The target is an OmpA-like domain-containing protein from Rhodobacterales, and the sequence shown may be just one domain of it. The site is a patch of beta strands together with neighbouring loops and a short helical stretch.

Target sequence: MPTVTFVFFDDGSAELTASAEDVLKDASRYVRGYENVSIVLAAHMTKAEDLAGNKIDAARFDAVHAKLVELGVDEEKITGGPVGPIEILDTESDNGAADRRVDVGFIVTAP

Starting minibinder, 92 residues long: GKYYVDKENGDLPDEIDSVRIEGDIAYVIINGEEKVYKAEFVIDGEDVTQLYFFDDELNLELVVLIDKNSDKALVFIVLNGVFYKAIAEKIN

Modelled complex:
Amino acid sequence: MPTVTFVFFDDGSAELTASAEDVLKDASRYVRGYENVSIVLAAHMTKAEDLAGNKIDAARFDAVHAKLVELGVDEEKITGGPVGPIEILDTESDNGAADRRVDVGFIVTAP
Amino acid sequence: GKYYVDKENGDLPDEIDSVRIEGDIAYVIINGEEKVYKAEFVIDGEDVTQLYFFDDELNLELVVLIDKNSDKALVFIVLNGVFYKAIAEKIN
């Protein structure tokens, strides 16, 4: 299992795609299978989305968090939150596909 | 394209001097030695390519996000469980 994986979103959307749900199902199985594994989420948005003022990074965080809880992940194992329009890859359009994402990181503590 | 980041232009762990990505191959200068990795997983989406590289002996993972419409790639480095993130620039 990679230590970080990603879910991506359409422009201005916090709706989970089928591929995003598959990523989250795998993440749920991993975290639920090991007591010493937890999840940290970093929810992004583009600069264009930020200017629109809709706080879509927070909505993306909420969608991923809710899905993980639905899939059986204990809420105390989920940390992180919206991070705004940081680490921008598409600085030319300010609306790049890679910048519409949630980073799903795993924290593995010593047993 | 080809993407590159080094310590002068990115926040890399002390052990890593540079990362160069060419296709599905990563060239990493680590502890003064060049290591060459082929991506174990490639997810080639319409707009974003994801490349996953592993070195279990060094406890190293690289995850690279390439935005197909941009001159930049995001490089996640996980070394001994510690996360580093750097933005690599497109080169020729």
């Amino acid at each position: 299992m990679p230590t970080v994986t990603f879910v991506f979103f359409d422009d201005g959307s916090a709706e989970l795609t089928a591929s995003a749900e598959d990523v989250l199902k795998d993440a749920s199985r991993y975290v639920r299978g090991y007591e010493n594994v937890s999840i940290v989420l970093a929810a992004h948005m583009t600069k264009a989305e930020d200017l629109a003022g809709n706080k879509i990074d927070a909505a993306r965080f909420d969608a991923v968090h809710a899905k993980l809880v639905e899939l059986g992940v204990d809420e105390e194992k989920i940390t992180g939150g919206p991070v705004g329009p940081i680490e921008i890859l598409d600085t030319e359009s300010d609306n790049g596909a890679a910048d519409r994402r949630v980073d799903v990181g795993f924290i593995v503590t010593a047993p | 394209g080809k993407y590159y980041v080094d310590k002068e232009n990115g926040d890399l762990p002390d052990e890593i001097d540079s990362v160069r990505i060419e296709g599905d191959i990563a060239y990493v200068i680590i502890n003064g030695e060049e290591k060459v990795y082929k991506a174990e997983f490639v997810i080639d989406g319409e707009d974003v390519t994801q490349l996953y590289f592993f070195d279990d002996e060094l406890n190293l993972e690289l995850v690279v996000l390439i935005d197909k419409n941009s001159d930049k790639a995001l490089v996640f480095i996980v070394l001994n469980g510690v996360f580093y993130k750097a933005i690599a620039e497109k080169i020729n």

The target's strands present V4, F6 and F8, flanked by its P2 and T3 and by its stretch from E87 to D99. All structures and binding effects here are computed, with no experimental measurements behind them. Each step makes substitutions in the baseline, the best binder design so far.

Is Q50G with D67L a neutral change as far as binding goes?

No, it is predicted to be very detrimental, and the starting design stays. Binder Q50 rests against target F8, while binder D67 hydrogen-bonds to the backbone of target A98. Glycine has no side chain and leucine's cannot hydrogen-bond, which may explain why the variant cannot be placed reliably.

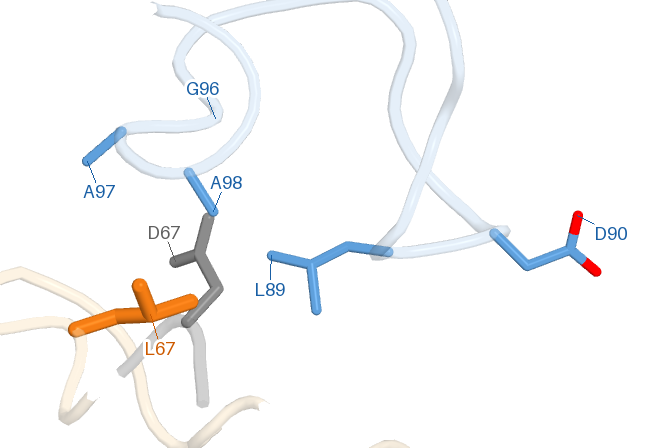
D67L beside target L89, D90 and A98, with the old side chain gray, the new one orange and target residues blue. Each close-up shows one of several predicted models, with close polar atoms joined by dashes; only those that persist from model to model count as bonds in the text.

Would ordering Y52W with V63A give me a better binder than I have now?

Yes, a better one by prediction, and it becomes the baseline. W52 keeps the tyrosine's contact with target P2, reaches target F6 and hydrogen-bonds to the backbone of target V4. On the adjacent binder strand, A63 gives up target V4 but retains F6. Alanine may make room for the larger ring, though neither substitution is tested alone.

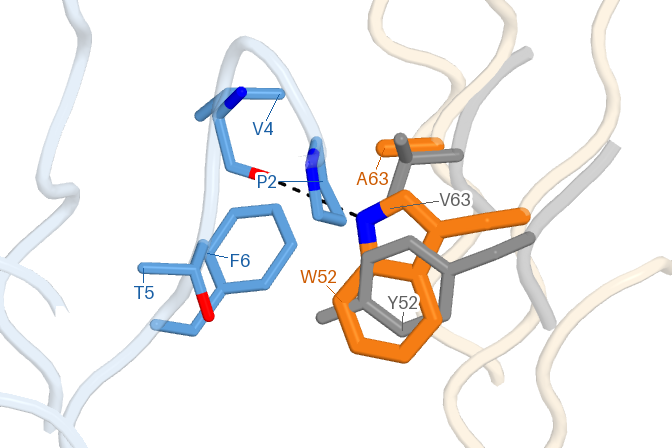
Y52W and V63A with target P2, V4 and F6.

Any binding penalty from L65K with F76Y?

Yes, a large predicted penalty, so both are dropped. Binder L65 lies against target F6, F8 and R101, and binder F76 against target V4, F6 and D103. The variant's placement is too uncertain to read, but adding a charge and a hydroxyl to this largely hydrophobic patch is plausibly costly.

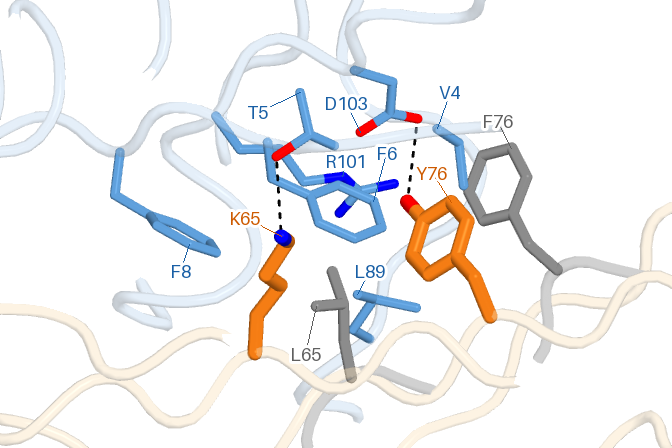
L65K and F76Y among target V4, F6, F8, R101 and D103.

Is F76R with E89K neutral for binding?

No, it is computed to be detrimental and is not kept. R76 still touches target F6 and forms a salt bridge with target D103, but loses target V4. The charge pair may be a poor exchange for an aromatic ring. Binder position 89 has no lasting target contact before or after.

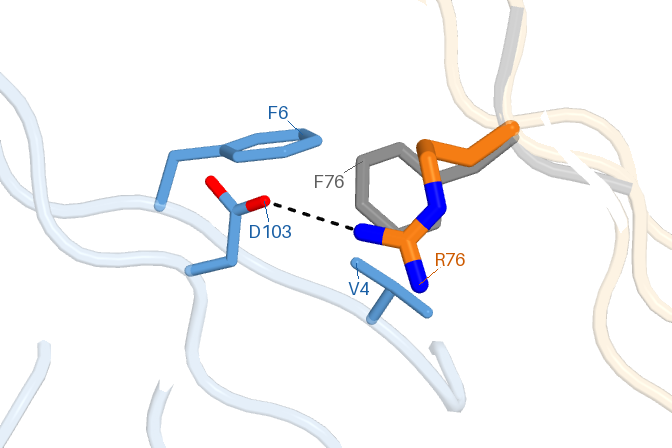
F76R with target V4, F6 and D103.

Would W52Q with L65H give me a better binder?

No, a far worse one is expected, and the baseline stands. No dependable bound arrangement emerges. The tryptophan and leucine both cover target F6 in the baseline, so their more polar replacements probably undermine the packing there.

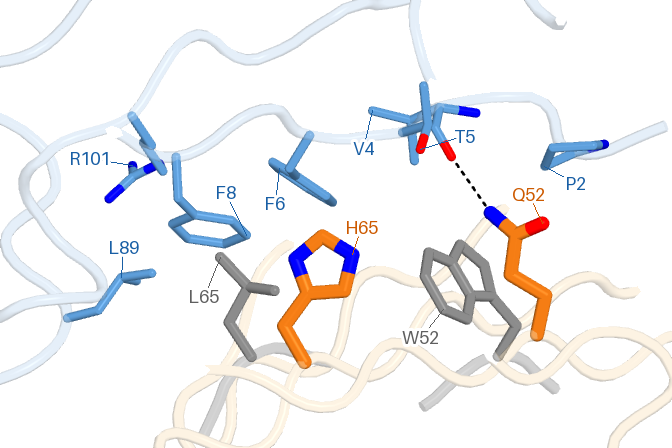
W52Q and L65H around target P2, V4, F6 and F8.

Is there a binding penalty for L65I with F76R?

Yes, a heavy one is predicted, and the pair is discarded. I65 holds target F6 and F8 but loses R101, while R76 only grazes target V4, F6 and L89. The binder shifts, and its S70 loses a hydrogen bond to the backbone of target L89. The outcome is poorer than in the earlier F76R step, suggesting that side-chain shape matters at 65.

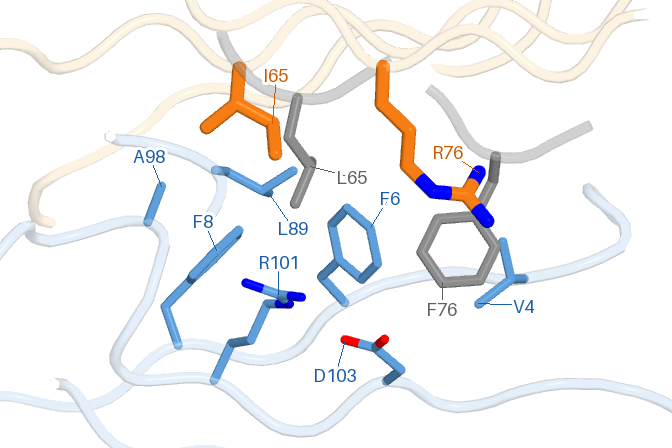
L65I and F76R near target V4, F6, F8 and R101.

Does I43K with F83M leave binding unchanged?

No, it is predicted to be beneficial, and both substitutions join the baseline. M83 trades the phenylalanine's contacts with target T3 and G105 for target V4, a hydrophobic partner that may suit flexible methionine. K43 brushes target T5 and V23, where isoleucine makes no consistent contact, and binder N69 now meets target N95. The credit cannot be divided between the two substitutions.

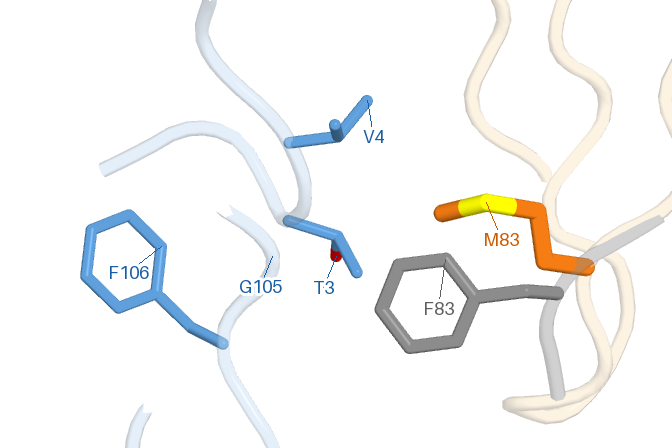
F83M with target T3, V4 and G105.

Would ordering V48F with F76M get me a better binder?

No, the prediction is a much worse binder, so neither stays. F48 meets the same target residues as valine: F8, A97 and A98. M76 keeps target F6 and exchanges target D103 for V4. Binder L65 loses target F6, and binder D67 loses its hydrogen bonds to the target backbone, perhaps because the bulkier residue at 48 crowds its neighbours.

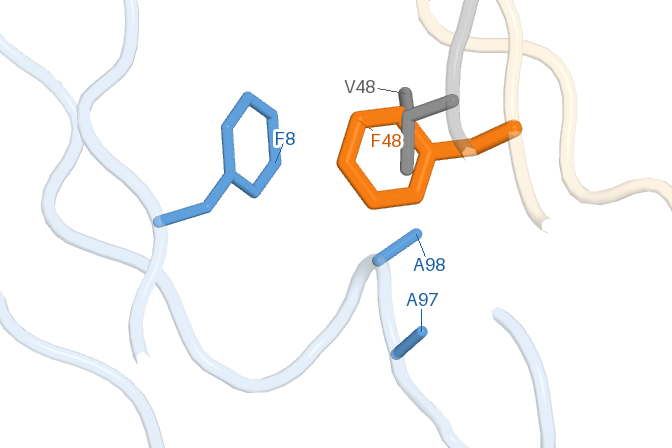
V48F with target F8, A97 and A98.

Any cost to binding from S70R with F76L?

Yes, a large computed cost, and the baseline holds. In a binder loop, R70 replaces contact with target T91 by a salt bridge to target D94. L76 touches target V4 and F6 but no longer D103, hinting that hydrophobicity alone is not enough at 76, though either substitution could be responsible.

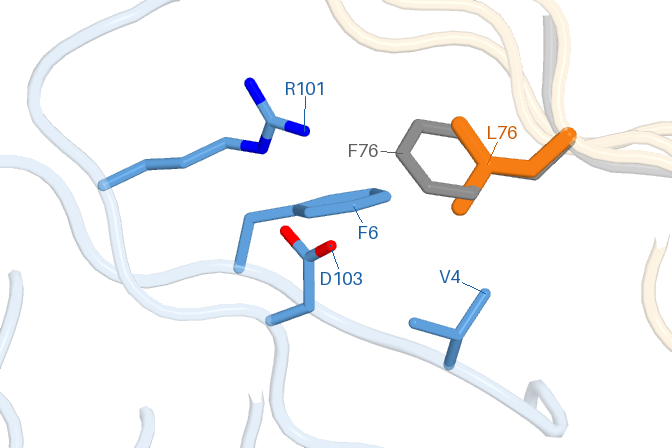
F76L beside target V4, F6 and D103.

Is K72R with L74K a neutral change?

Yes, about neutral as modelled, so it is not adopted. Both positions keep contact with target L89, and R72 adds a hydrogen bond to the backbone of target I88. K74 leaves target I88 and pairs with target E87, but binder K85 loses its own salt bridge there. With K74 also near the positive target R101, gains and losses seem to cancel.

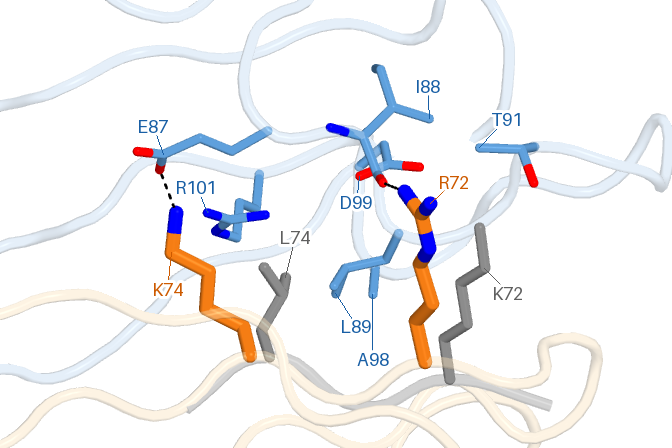
K72R and L74K with target E87, I88, L89 and R101.

Would I get a better binder from K43Y with F76H?

No, a worse one is predicted, and it is set aside. Y43 lacks even the lysine's faint contacts. H76 meets target V4 and F6 but loses D103, while binder M83 comes off target V4. The smaller, more polar ring may fill this space less well.

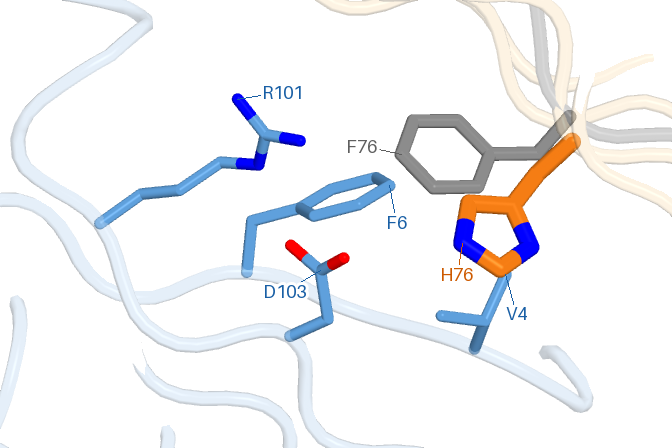
F76H near target V4, F6 and D103.

Any binding penalty from F54M with N69D?

None is predicted, and no bonus either, so the baseline is unchanged. M54 touches target P2 as phenylalanine does. D69 adds a hydrogen bond to its existing partner, target N95, possibly earning only enough to offset lost bonds to water.

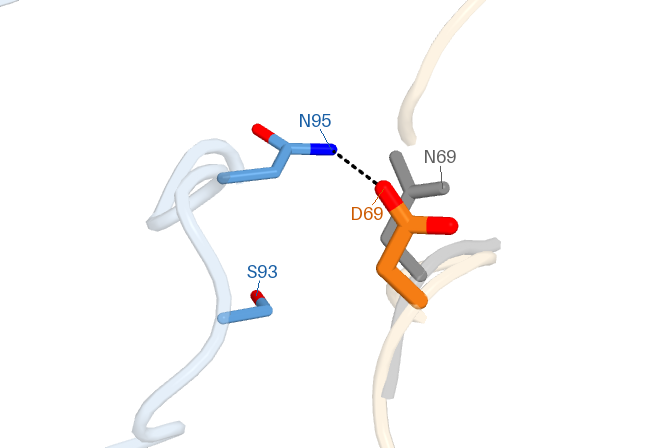
N69D with target S93 and N95.

Is A73L with F76Y neutral as far as binding goes?

No, it is detrimental in the prediction and is dropped. Binder position 73 only skims target L89 either way. Y76 keeps target F6, adds V4 and hydrogen-bonds to target D103, but binder M83 and N69 lose their contacts. Accommodating the hydroxyl or the larger leucine may cost more than the new bond returns.

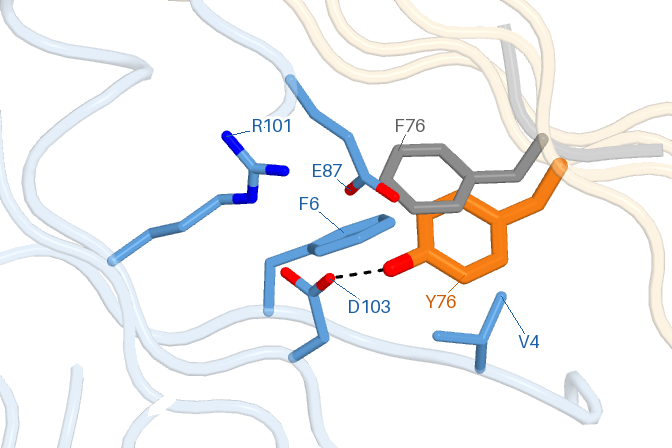
F76Y with target V4, F6 and D103.

Would ordering A63M with D67I improve on my current binder?

No, it is expected to bind far worse and is not carried forward. M63 still touches target F6, but I67 cannot make the aspartate's hydrogen bonds to the backbone of target A97 and A98, and lies against target D90 and N95 instead. The binder shifts, bringing its K43 into salt bridges with target D22 and D26. These apparently do not make up for the lost backbone bonds and possible crowding at 63.

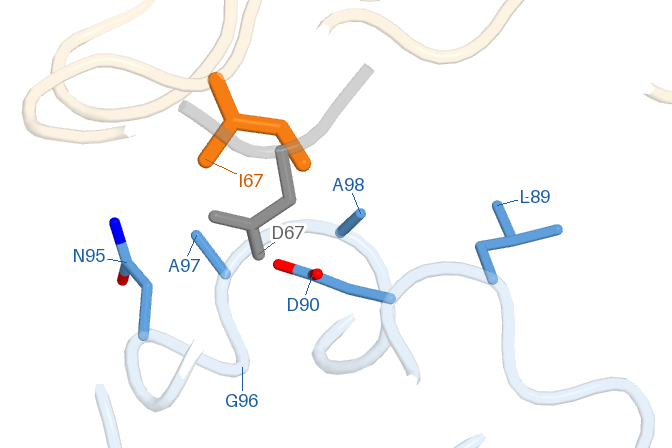
D67I with target D90, N95, A97 and A98.

Any binding penalty from Q50E with A73F?

Yes, a predicted penalty, so the baseline stays. E50 adds target F6 to its contact with F8, while F73, like alanine, hardly reaches target L89. Binder N69 loses target N95. A charge beside two aromatic rings may be unfavorable, but the contacts do not clearly explain the result.

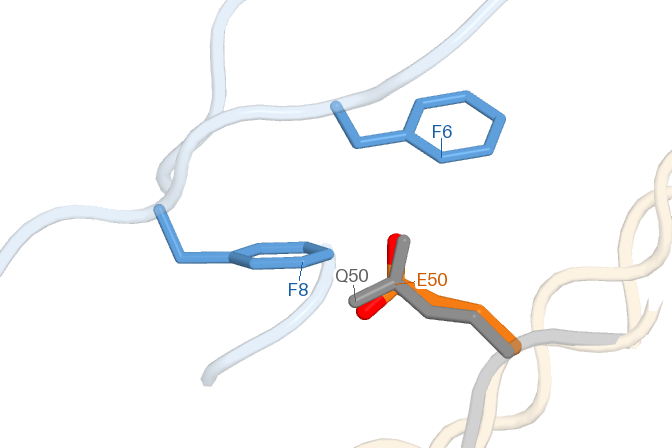
Q50E beside target F6 and F8.

Is W52M with L74V a neutral change for binding?

No, it is computed to be strongly detrimental, and both are discarded. M52 keeps target P2 but loses target F6 and the hydrogen bond to the backbone of target V4. The shorter V74 holds target L89 but no longer reaches I88. Both side chains cover less of the target, which probably outweighs a new salt bridge between binder D47 and target R100.

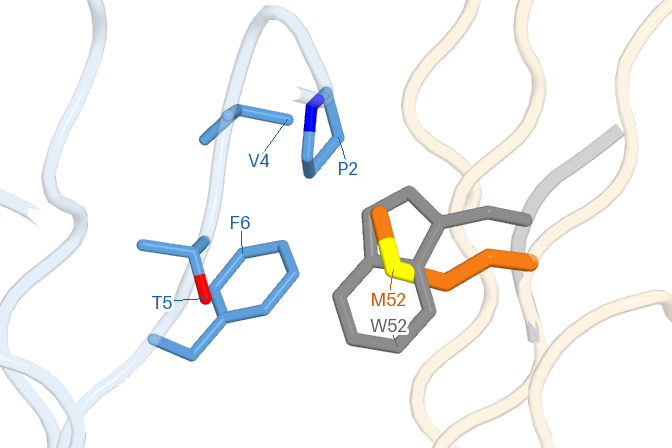
W52M with target P2, V4 and F6.

Would ordering Q50E with D67E give me a better binder?

No, an equivalent one by prediction, and the baseline is retained. E50 rests on target F8 as glutamine does. E67 preserves the hydrogen bonds to the backbone of target A97 and A98 and adds one to G96. An acidic side chain of either length seems to suit the start of this target helix, where backbone NH groups are typically exposed.

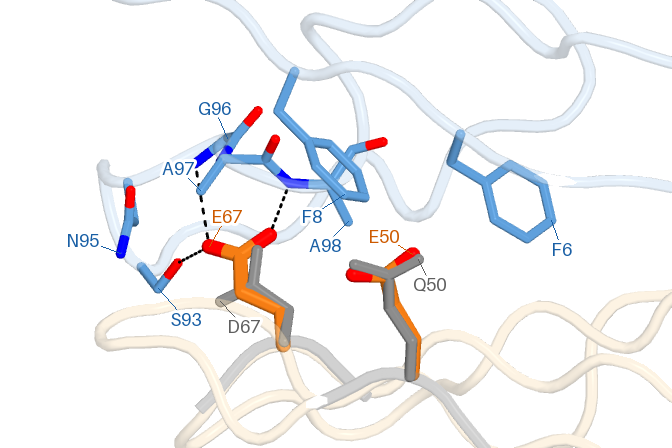
Q50E and D67E with target F8, G96, A97 and A98.

Is there a binding penalty for G1M with F41E?

None as modelled, and no bonus either, so neither is kept. Binder position 1 makes no regular contact in either form. E41 only brushes target P2, where phenylalanine sits against it, suggesting that this contact contributes little.

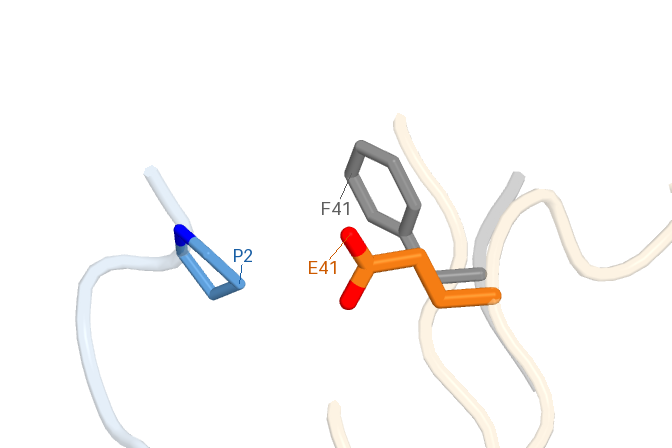
F41E near target P2.

Is K43R with E61A neutral as far as binding goes?

No, it is predicted to be detrimental and is set aside. R43 grazes target T5 and V23 just as lysine does. Binder E61 hydrogen-bonds to both the backbone and side chain of target T3, whereas A61 scarcely reaches it. Losing those bonds is the likelier cause.

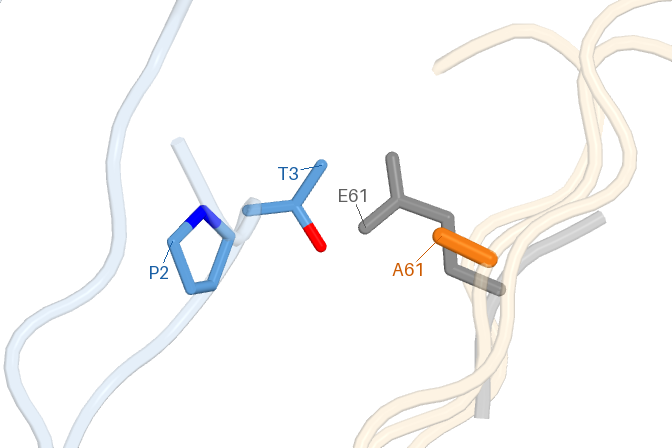
E61A with target P2 and T3.

Which design comes out best overall?

The one carrying I43K, Y52W, V63A and F83M. It is predicted to bind far better than the starting design, and its interface is modelled with confidence.

Final sequence: GKYYVDKENGDLPDEIDSVRIEGDIAYVIINGEEKVYKAEFVKDGEDVTQLWFFDDELNLELAVLIDKNSDKALVFIVLNGVMYKAIAEKIN

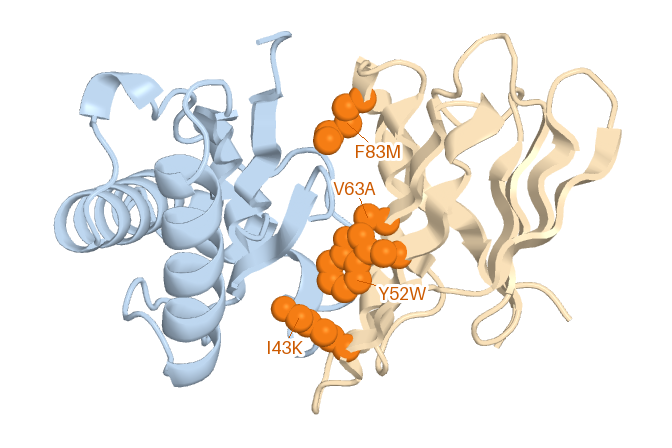
The whole final complex, with the target pale blue, the binder pale orange and the side chains that differ from the start as orange spheres.

What does this target want from a binder?

The predictions favor a closely fitted hydrophobic surface over target V4, F6 and F8. On the binder, that means tryptophan at 52 paired with a small alanine at 63, leucine at 65 and phenylalanine at 76, supported by valine at 48. Methionine at 83 is favored together with lysine at 43. Around this core, they favor acidic hydrogen-bond acceptors: binder E61 for target T3, and aspartate or glutamate at binder position 67 for the backbone of target A97 and A98.

They argue against polar residues at binder positions 52 and 65, extra bulk at 48 and 63, hydrophobic residues at 67 and every replacement tried at 76, though each is tested alongside another substitution. Extra salt bridges and hydrogen bonds at the rim bring no evident predicted gain, and appear not to compensate for a disturbed core.